Interviewer: This site poses a mixed chemical problem. The target offers a greasy patch for a binder to cover, but ringed with arginines and aspartates that want partners of their own. The target is a predicted acetyltransferase from Pseudomonadota, and the binder is a nanobody. Both chains are numbered sequentially from their first residue, with no antibody scheme.
Target sequence: MLIAKLAKEHDKSGFDCENEALNRFIRQQASQLLKRHETVIYGAIDNNRLAGFYTLSACQIMQSDDTELLKRQSPHSPIGCVLLGRLAVDKAYKGRRLGADLLLHAMQTAKKLSQMMGLAFVIVDAKDDTAKAFYERFGFVELSQHPLRLCYAIKDIPNF
Starting nanobody: QVQLQESGGGLVQAGGSLRLSCAASGGTSDLIVMGWFRQAPGKEREFVAASGLSNRFTYYADSVRGRFTISRDNAKNTVYLEMNSLKPEDTAVYYCAASKKLPRTLSDPSLYDFWGQGTQVTVSS

Here is the predicted structure of the unmutated complex.
Amino acid sequence: MLIAKLAKEHDKSGFDCENEALNRFIRQQASQLLKRHETVIYGAIDNNRLAGFYTLSACQIMQSDDTELLKRQSPHSPIGCVLLGRLAVDKAYKGRRLGADLLLHAMQTAKKLSQMMGLAFVIVDAKDDTAKAFYERFGFVELSQHPLRLCYAIKDIPNF
Amino acid sequence: QVQLQESGGGLVQAGGSLRLSCAASGGTSDLIVMGWFRQAPGKEREFVAASGLSNRFTYYADSVRGRFTISRDNAKNTVYLEMNSLKPEDTAVYYCAASKKLPRTLSDPSLYDFWGQGTQVTVSS
Repeated sequence: MLIAKLAKEHDKSGFDCENEALNRFIRQQASQLLKRHETVIYGAIDNNRLAGFYTLSACQIMQSDDTELLKRQSPHSPIGCVLLGRLAVDKAYKGRRLGADLLLHAMQTAKKLSQMMGLAFVIVDAKDDTAKAFYERFGFVELSQHPLRLCYAIKDIPNF
Repeated sequence: QVQLQESGGGLVQAGGSLRLSCAASGGTSDLIVMGWFRQAPGKEREFVAASGLSNRFTYYADSVRGRFTISRDNAKNTVYLEMNSLKPEDTAVYYCAASKKLPRTLSDPSLYDFWGQGTQVTVSS
């Protein structure tokens, strides 16, 4: 199964990750965001079928989001980050560790991006405690002021 | 509890090949990294290779890169180490290791939660 930037020829018509917002995103909203350069989308492709995807975008966090973890000399300066804004797996592909494979791919992609511009963290927004526990297994830690927003320091991402 | 069992060690002549296996049991769905370390008598345990959740994510020590191949079969919860072009300096006890968390340094044995008992590999000149 190939993980690559989503292309027009990839079949996403039957994609169903059992989350209506994410299904609507990939079917109806993704093209406009890509056209505006607001996000990039990587897909796991199985015989041209979209099995899962993730999105990366730019974002910022503030030292006030976690004064202990994000200690800086200039507390008002924003911290440049990569937002892993969406991570979805089609229901037919669940139980194959594809979500974890996509997360690792996203982290490696973020590390490569940090060689071209200043980026300190990968940021995720967990929808619930189950999603939070998934990210915590990979070493993501919550921001104390936003307990469902988690971060991973890019400097700590292992090189595969 | 996660248990790791190595097999496939033995005696082989220089230039030969061996395949090590490490089968994991007991709560294995949470393992993120599986890998291999080795220890020769009187030396520190050193990193050999690691595999992430799939064969897409592999990492090797420089001393084995190009000669050894790590692979993972998630259906069998087993990681393999194909060792080719073996040298006498590859002689060691080989240990399987695994973690439920992504180690920040894949070569740091202190970051791995579970260990096998080891299997002896001896390469004769």

Designer: The greasy part is L104 and M107 on one helix, F138 on another, and P158 and F160 in the tail. Around it sit R97, D101, R137 and D156. In the starting model, the binder's L102 and L106 (CDR3) and F57 (CDR2) cover the greasy part, while its R56 and R104 form salt bridges with D101 and D156. All of this is computed, not measured: structures come from a prediction model, and each mutant's effect is inferred from how that model rates the interface.

Interviewer: Assume L53A/R104Y is introduced, one replacement in CDR2 and one in CDR3. Is binding predicted to drop?

Designer: Yes, it's predicted to drop, and by a lot, so the parent sequence stays as it is. In the parent, L53 lies against the target's A100 and F138, and R104 pairs with D156. The mutant gets no reliable placement, so its new contacts are unknown. Alanine gives up greasy bulk and tyrosine gives up a positive charge. Either could plausibly hurt, and the pair can't be split.

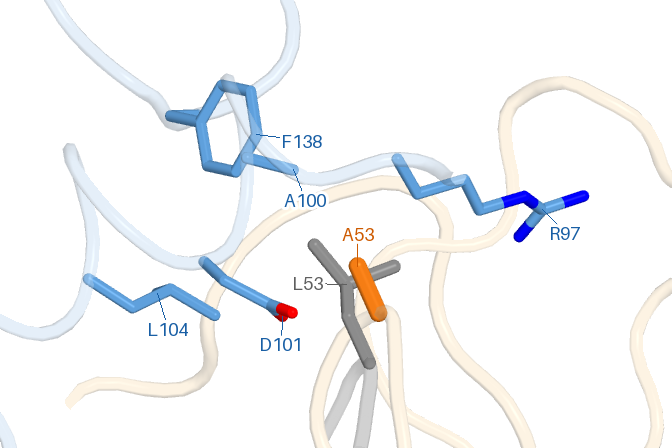
L53A, with the old side chain in gray, the new one in orange and target residues R97, A100, D101, L104 and F138 in blue. Only one of the repeated predictions is pictured each time, with dashes for its possible hydrogen bonds; some don't hold up in repeat predictions, and the text doesn't count them.

Interviewer: What does L106W in CDR3 do to binding?

Designer: It weakens it greatly, by prediction, and the parent is kept. L106 rests on P158 and F160 in the target's tail. With tryptophan there, the model finds no placement it trusts. My inference is size: the much larger ring system may not fit where leucine does.

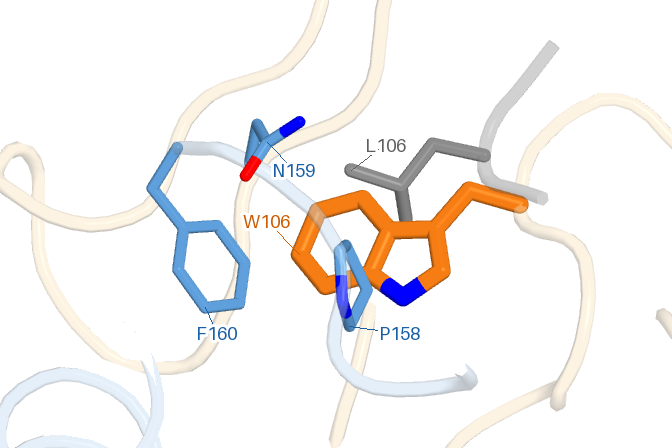
L106W near target residues P158, N159 and F160.

Interviewer: Were the binder to carry F57A/R104M, how would it fare relative to the parent sequence?

Designer: Likely far worse, the model says, so neither replacement is carried forward. F57 is a broad contact, touching D101, L104, H105 and F160, and R104 holds its salt bridge with D156. The mutant's pose is again unreliable. Losing the aromatic ring, the charge or both may be to blame; this pair doesn't say which.

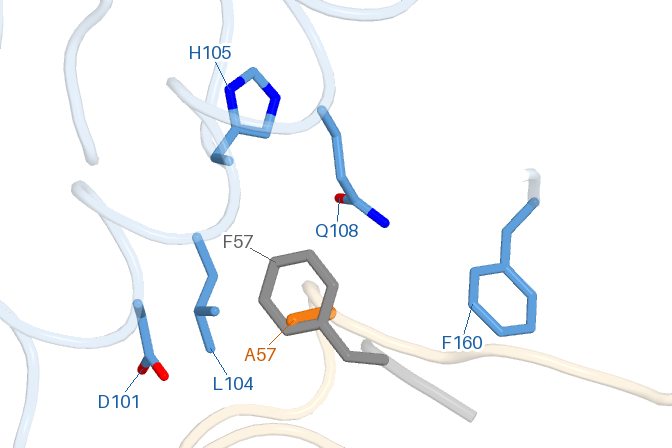
F57A near target residues D101, L104, H105, Q108 and F160.

Interviewer: Say we engineer K101P/L102I into CDR3. Gain, loss, or no real change?

Designer: Loss, and a large one in the prediction; the parent stands. K101 only grazes R137, but L102 is central, reaching L104, M107, F138, P158 and F160. No dependable pose emerges for the mutant. Proline stiffens a backbone and isoleucine branches differently from leucine, so either replacement could be responsible.

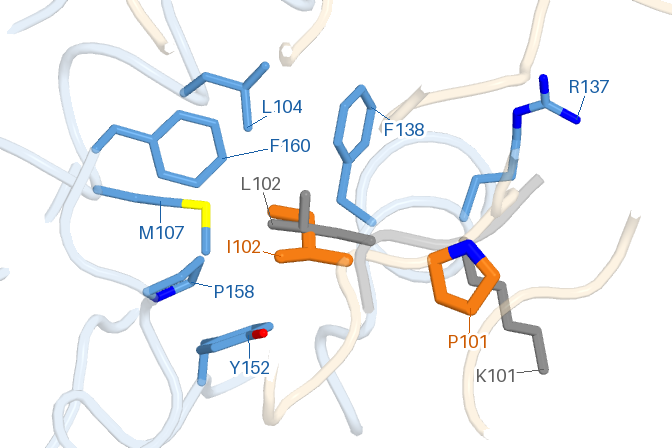
K101P and L102I near target residues L104, M107, R137, F138, Y152, P158 and F160.

Interviewer: How's binding affected by K100D, also in CDR3?

Designer: It isn't, really, as far as the model can tell, and the parent doesn't change. K100 sits near R137 with little contact. D100 hydrogen-bonds to R137, but through its backbone, so the new acid isn't what makes that bond. Elsewhere, F57 gains Q108 but loses D101, N77 gains a hydrogen bond to R97, and L53 loses F138. Those gains and losses may simply cancel.

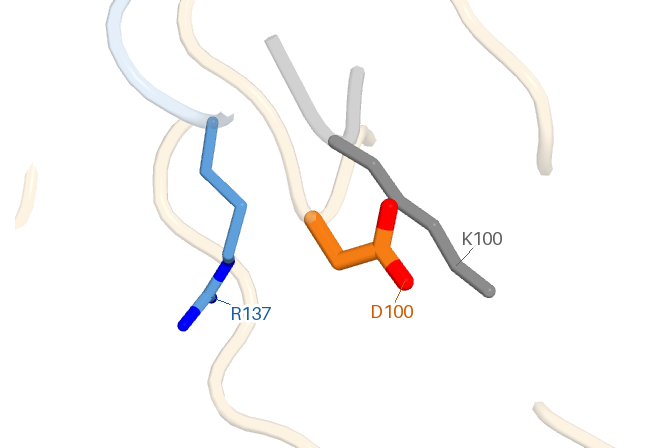
K100D near target residue R137.

Interviewer: Summarise the binding consequence of D108N, further along CDR3.

Designer: Predicted binding is essentially unaltered, and the parent stays. Neither D108 nor N108 has a steady contact with the target. Removing a charge that faces no partner plausibly matters little.

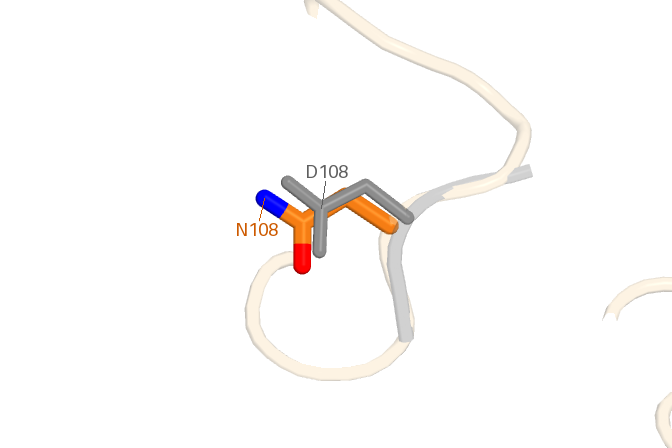
D108N, with no target residue close enough to be drawn.

Interviewer: Assume S29H is introduced in CDR1. Is binding predicted to drop?

Designer: No, it's predicted to stay level, so the parent is retained. S29 lies close to R97 and R137 without engaging them firmly. H29 hydrogen-bonds to R97 through its backbone, and F57 also picks up Q108. The contacts don't explain why these additions bring no benefit.

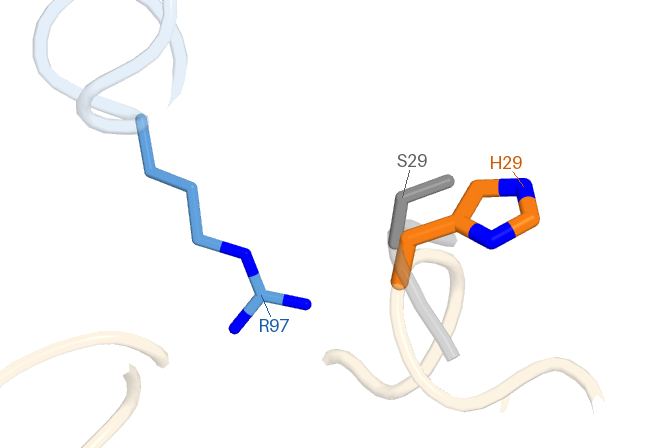
S29H near target residue R97.

Interviewer: What does I32L, in the same loop, do to binding?

Designer: It strengthens it greatly, by prediction, and L32 joins the parent sequence. I32 touches R137 and F138, whereas L32 keeps only F138. F57 gains Q108 and Y59 gains F160, while L102 loses F160. That modest reshuffle doesn't account for so large a gain. The two side chains are equally greasy and equal in size, so I'd guess the difference in branching matters.

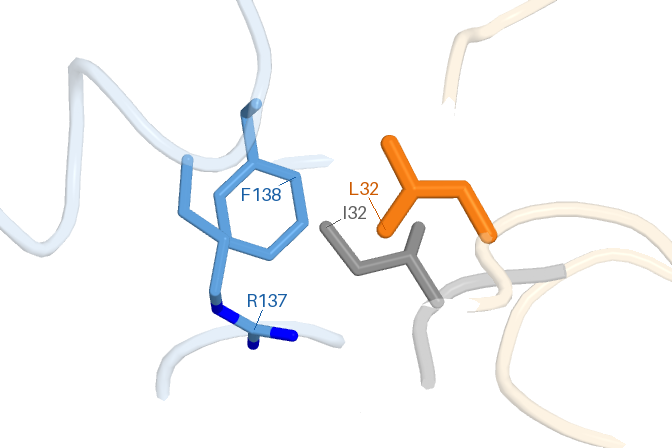
I32L near target residues R137 and F138.

Interviewer: Were the binder to carry L53V, how would it fare relative to this new parent?

Designer: Likely better, a clear predicted gain, so V53 is carried forward too. In the current parent, L53 touches L104 and F138. V53 gives up F138 but meets A100, D101 and L104, and L31 gains a backbone hydrogen bond to R97. A slightly smaller greasy side chain seems to settle better against this helix.

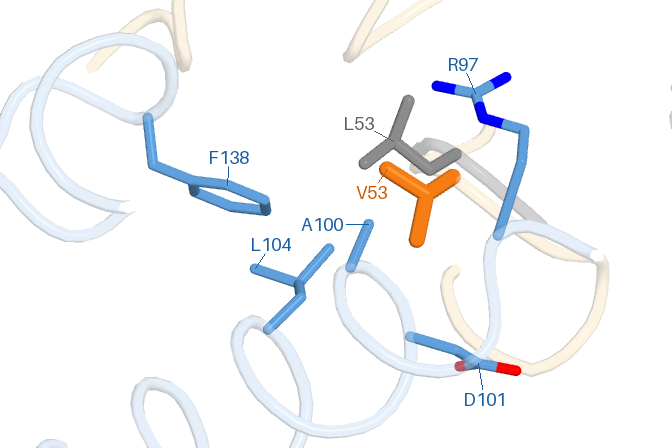
L53V near target residues R97, A100, D101, L104 and F138.

Interviewer: Say we engineer F57E. Gain, loss, or no real change?

Designer: Loss, a large one by prediction, and F57 remains. The phenylalanine touches D101, L104, H105, Q108 and F160. E57 keeps only L104 and F160, and its negative charge lies close to that of D101. V53 gains R97, which doesn't rescue the mutant. Repulsion between like charges, plus the missing ring, is the likely reason.

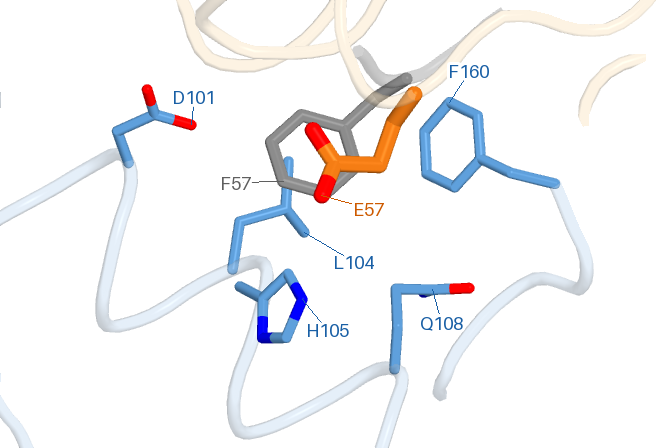
F57E near target residues D101, L104, H105, Q108 and F160.

Interviewer: And how's binding affected by F57Y?

Designer: It isn't, noticeably, in the prediction, and the parent keeps F57. Y57 retains every contact of the phenylalanine and adds hydrogen bonds to D101's side chain and to the backbone of D101 and H105. Perhaps the hydroxyl gives up about as much in shedding water as it earns from those bonds.

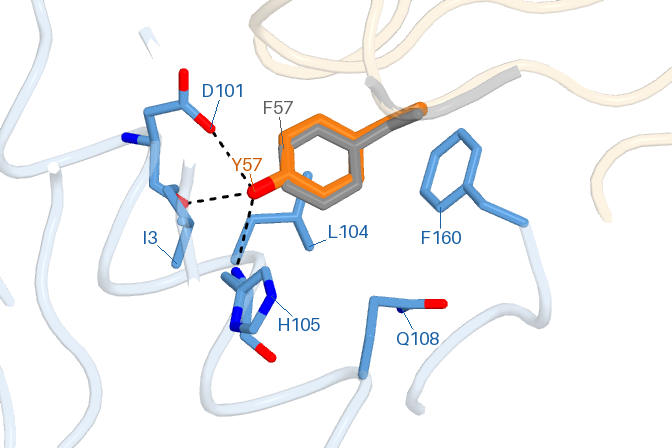
F57Y near target residues I3, D101, L104, H105, Q108 and F160.

Interviewer: Summarise the binding consequence of L102I/P103R in CDR3.

Designer: Predicted binding is strongly reduced, and the parent is unchanged. L102 touches L104, M107, F138 and P158; I102 loses M107. P103 grazes P158, and R103 does little more, brushing Y152 and P158. T28, N74 and N77 gain hydrogen bonds to R97 as L31 loses its own. The poorer fill around M107 may contribute, but P103R could matter as well.

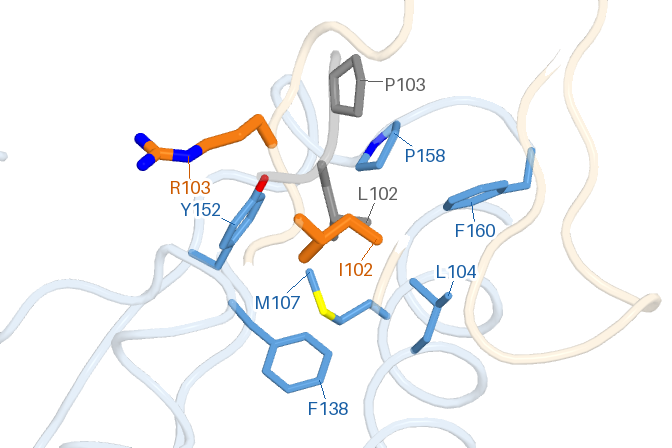
L102I and P103R near target residues L104, M107, F138, Y152, P158 and F160.

Interviewer: Assume L32M is introduced, at the position that already went from isoleucine to leucine. Is binding predicted to drop?

Designer: Yes, predicted to drop sharply, so L32 stays. It rests on F138, and the methionine mutant has no trustworthy pose. Methionine is greasy too, but it's unbranched and more flexible, which may suit this spot less well.

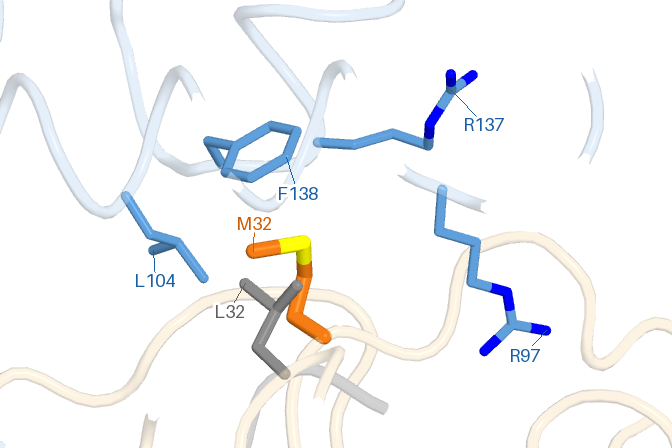
L32M near target residues R97, L104, R137 and F138.

Interviewer: What does T58L/L102D do to binding?

Designer: It weakens it severely, by prediction, and the parent holds. T58, in CDR2, only brushes F160, while L102 sits among L104, M107, F138 and P158. The mutant's placement isn't reliable. A charged aspartate in such greasy surroundings is a plausible culprit, though T58L isn't cleared.

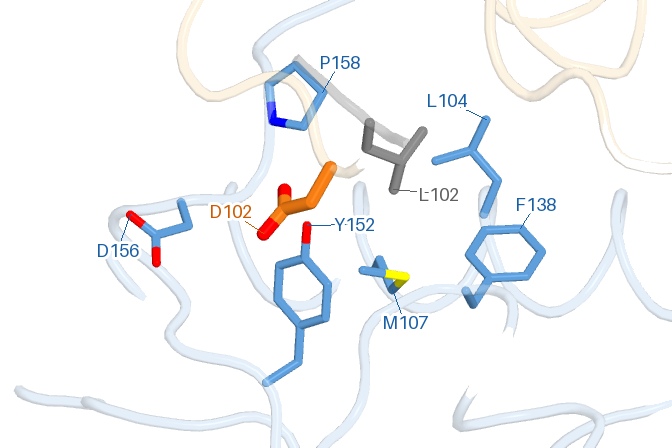
L102D laid onto the earlier design's pose, near target residues L104, M107, F138, Y152, D156 and P158.

Interviewer: Were the binder to carry R104H alone, how would it fare relative to the parent?

Designer: Likely on par, according to the model, so R104 is kept. In this parent's pose, R104 touches D156 without the salt bridge and lies near the like-charged K155. H104 still touches D156, and N74 gains a hydrogen bond to R97. Histidine usually carries less positive charge, which may ease one interaction while weakening the other.

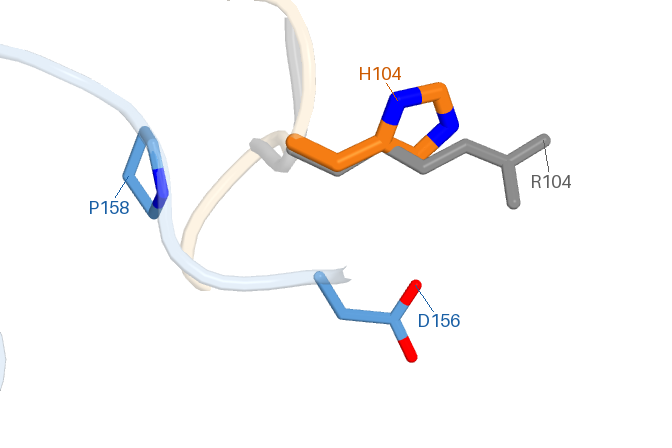
R104H near target residues D156 and P158.

Interviewer: Say we engineer D30Y/L31F into CDR1. Gain, loss, or no real change?

Designer: Gain, a clear one in the prediction, and both replacements enter the parent sequence. D30 barely meets R137. Y30 lies against R97, A100 and R137, and its backbone hydrogen-bonds to R137. F31 loses L31's backbone hydrogen bond to R97 and only grazes that residue. L32 also gains R137, V53 gains R97, and N74 gains a hydrogen bond to R97. Aromatic rings often sit well against arginines, so Y30 may be helping, but the pair isn't separated.

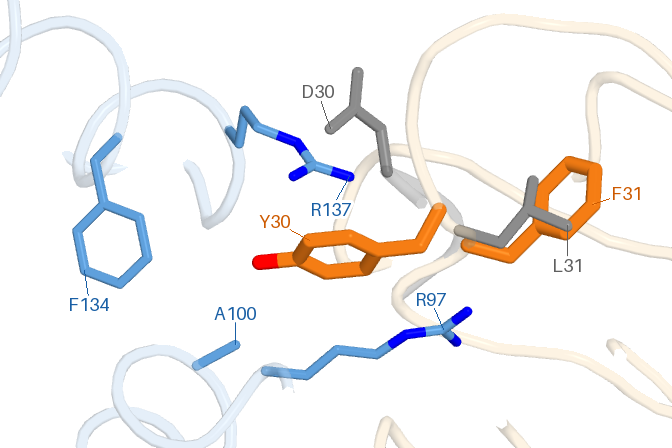
D30Y and L31F, with the old binder laid onto the new pose, near target residues R97, A100, F134 and R137.

Interviewer: How's binding affected by G52R in CDR2?

Designer: Negatively, and heavily, by prediction; G52 remains. The glycine comes near L104 and F160 with little contact. The arginine mutant has no dependable pose. Putting a long, charged side chain where there was none probably crowds a greasy spot.

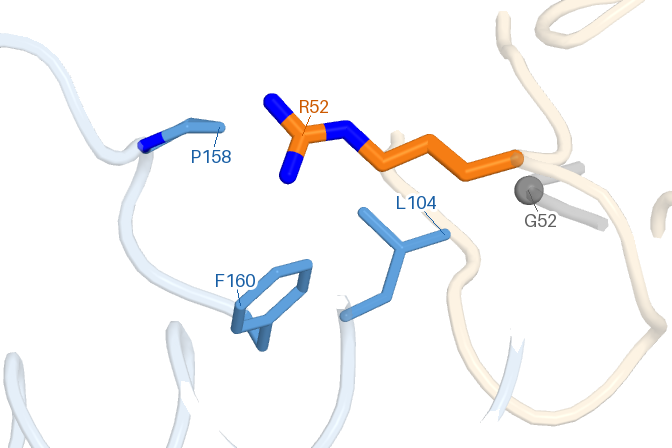
G52R near target residues L104, P158 and F160.

Interviewer: So which sequence is the overall best, and how does it compare with the start?

Designer: It's the parent carrying I32L, L53V and D30Y/L31F, predicted to bind far better than the starting design. Whether it really binds is unknown.
Best design: QVQLQESGGGLVQAGGSLRLSCAASGGTSYFLVMGWFRQAPGKEREFVAASGVSNRFTYYADSVRGRFTISRDNAKNTVYLEMNSLKPEDTAVYYCAASKKLPRTLSDPSLYDFWGQGTQVTVSS

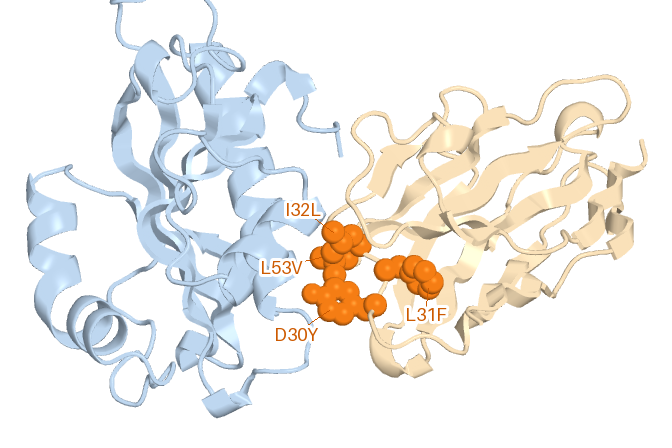
The whole final complex, target in pale blue and binder in pale orange, with the side chains that differ from the start as orange spheres.

Interviewer: What does this target want from a binder, then?

Designer: The predictions favor a greasy core with matched charges around it. At 57 they favor an aromatic ring: phenylalanine and tyrosine rank level, glutamate falls far behind, and alanine fails in a pair. At 102 they favor leucine, though isoleucine and aspartate were only tried alongside other replacements. Position 106 also favors leucine over tryptophan.

CDR1 and CDR2 look sensitive to shape. Position 32 favors leucine over both isoleucine and methionine, and 53 favors valine over leucine, with alanine tested only in a losing pair. Glycine is favored over arginine at 52. Y30 with F31 beats the original pair, and the ring at 30 gains the contacts with R97 and R137.

For charge, R56 pairs with D101 and R104 with D156 in the final model. R56 is never varied, so its value is an inference. At 104 histidine does as well as arginine, while tyrosine and methionine appear only in losing pairs. Positions 29, 100 and 108 tolerate the single replacements tried. What the predictions advise against is a negative charge beside D101, and, more tentatively, a charge within the greasy core or extra bulk where the fit is already close.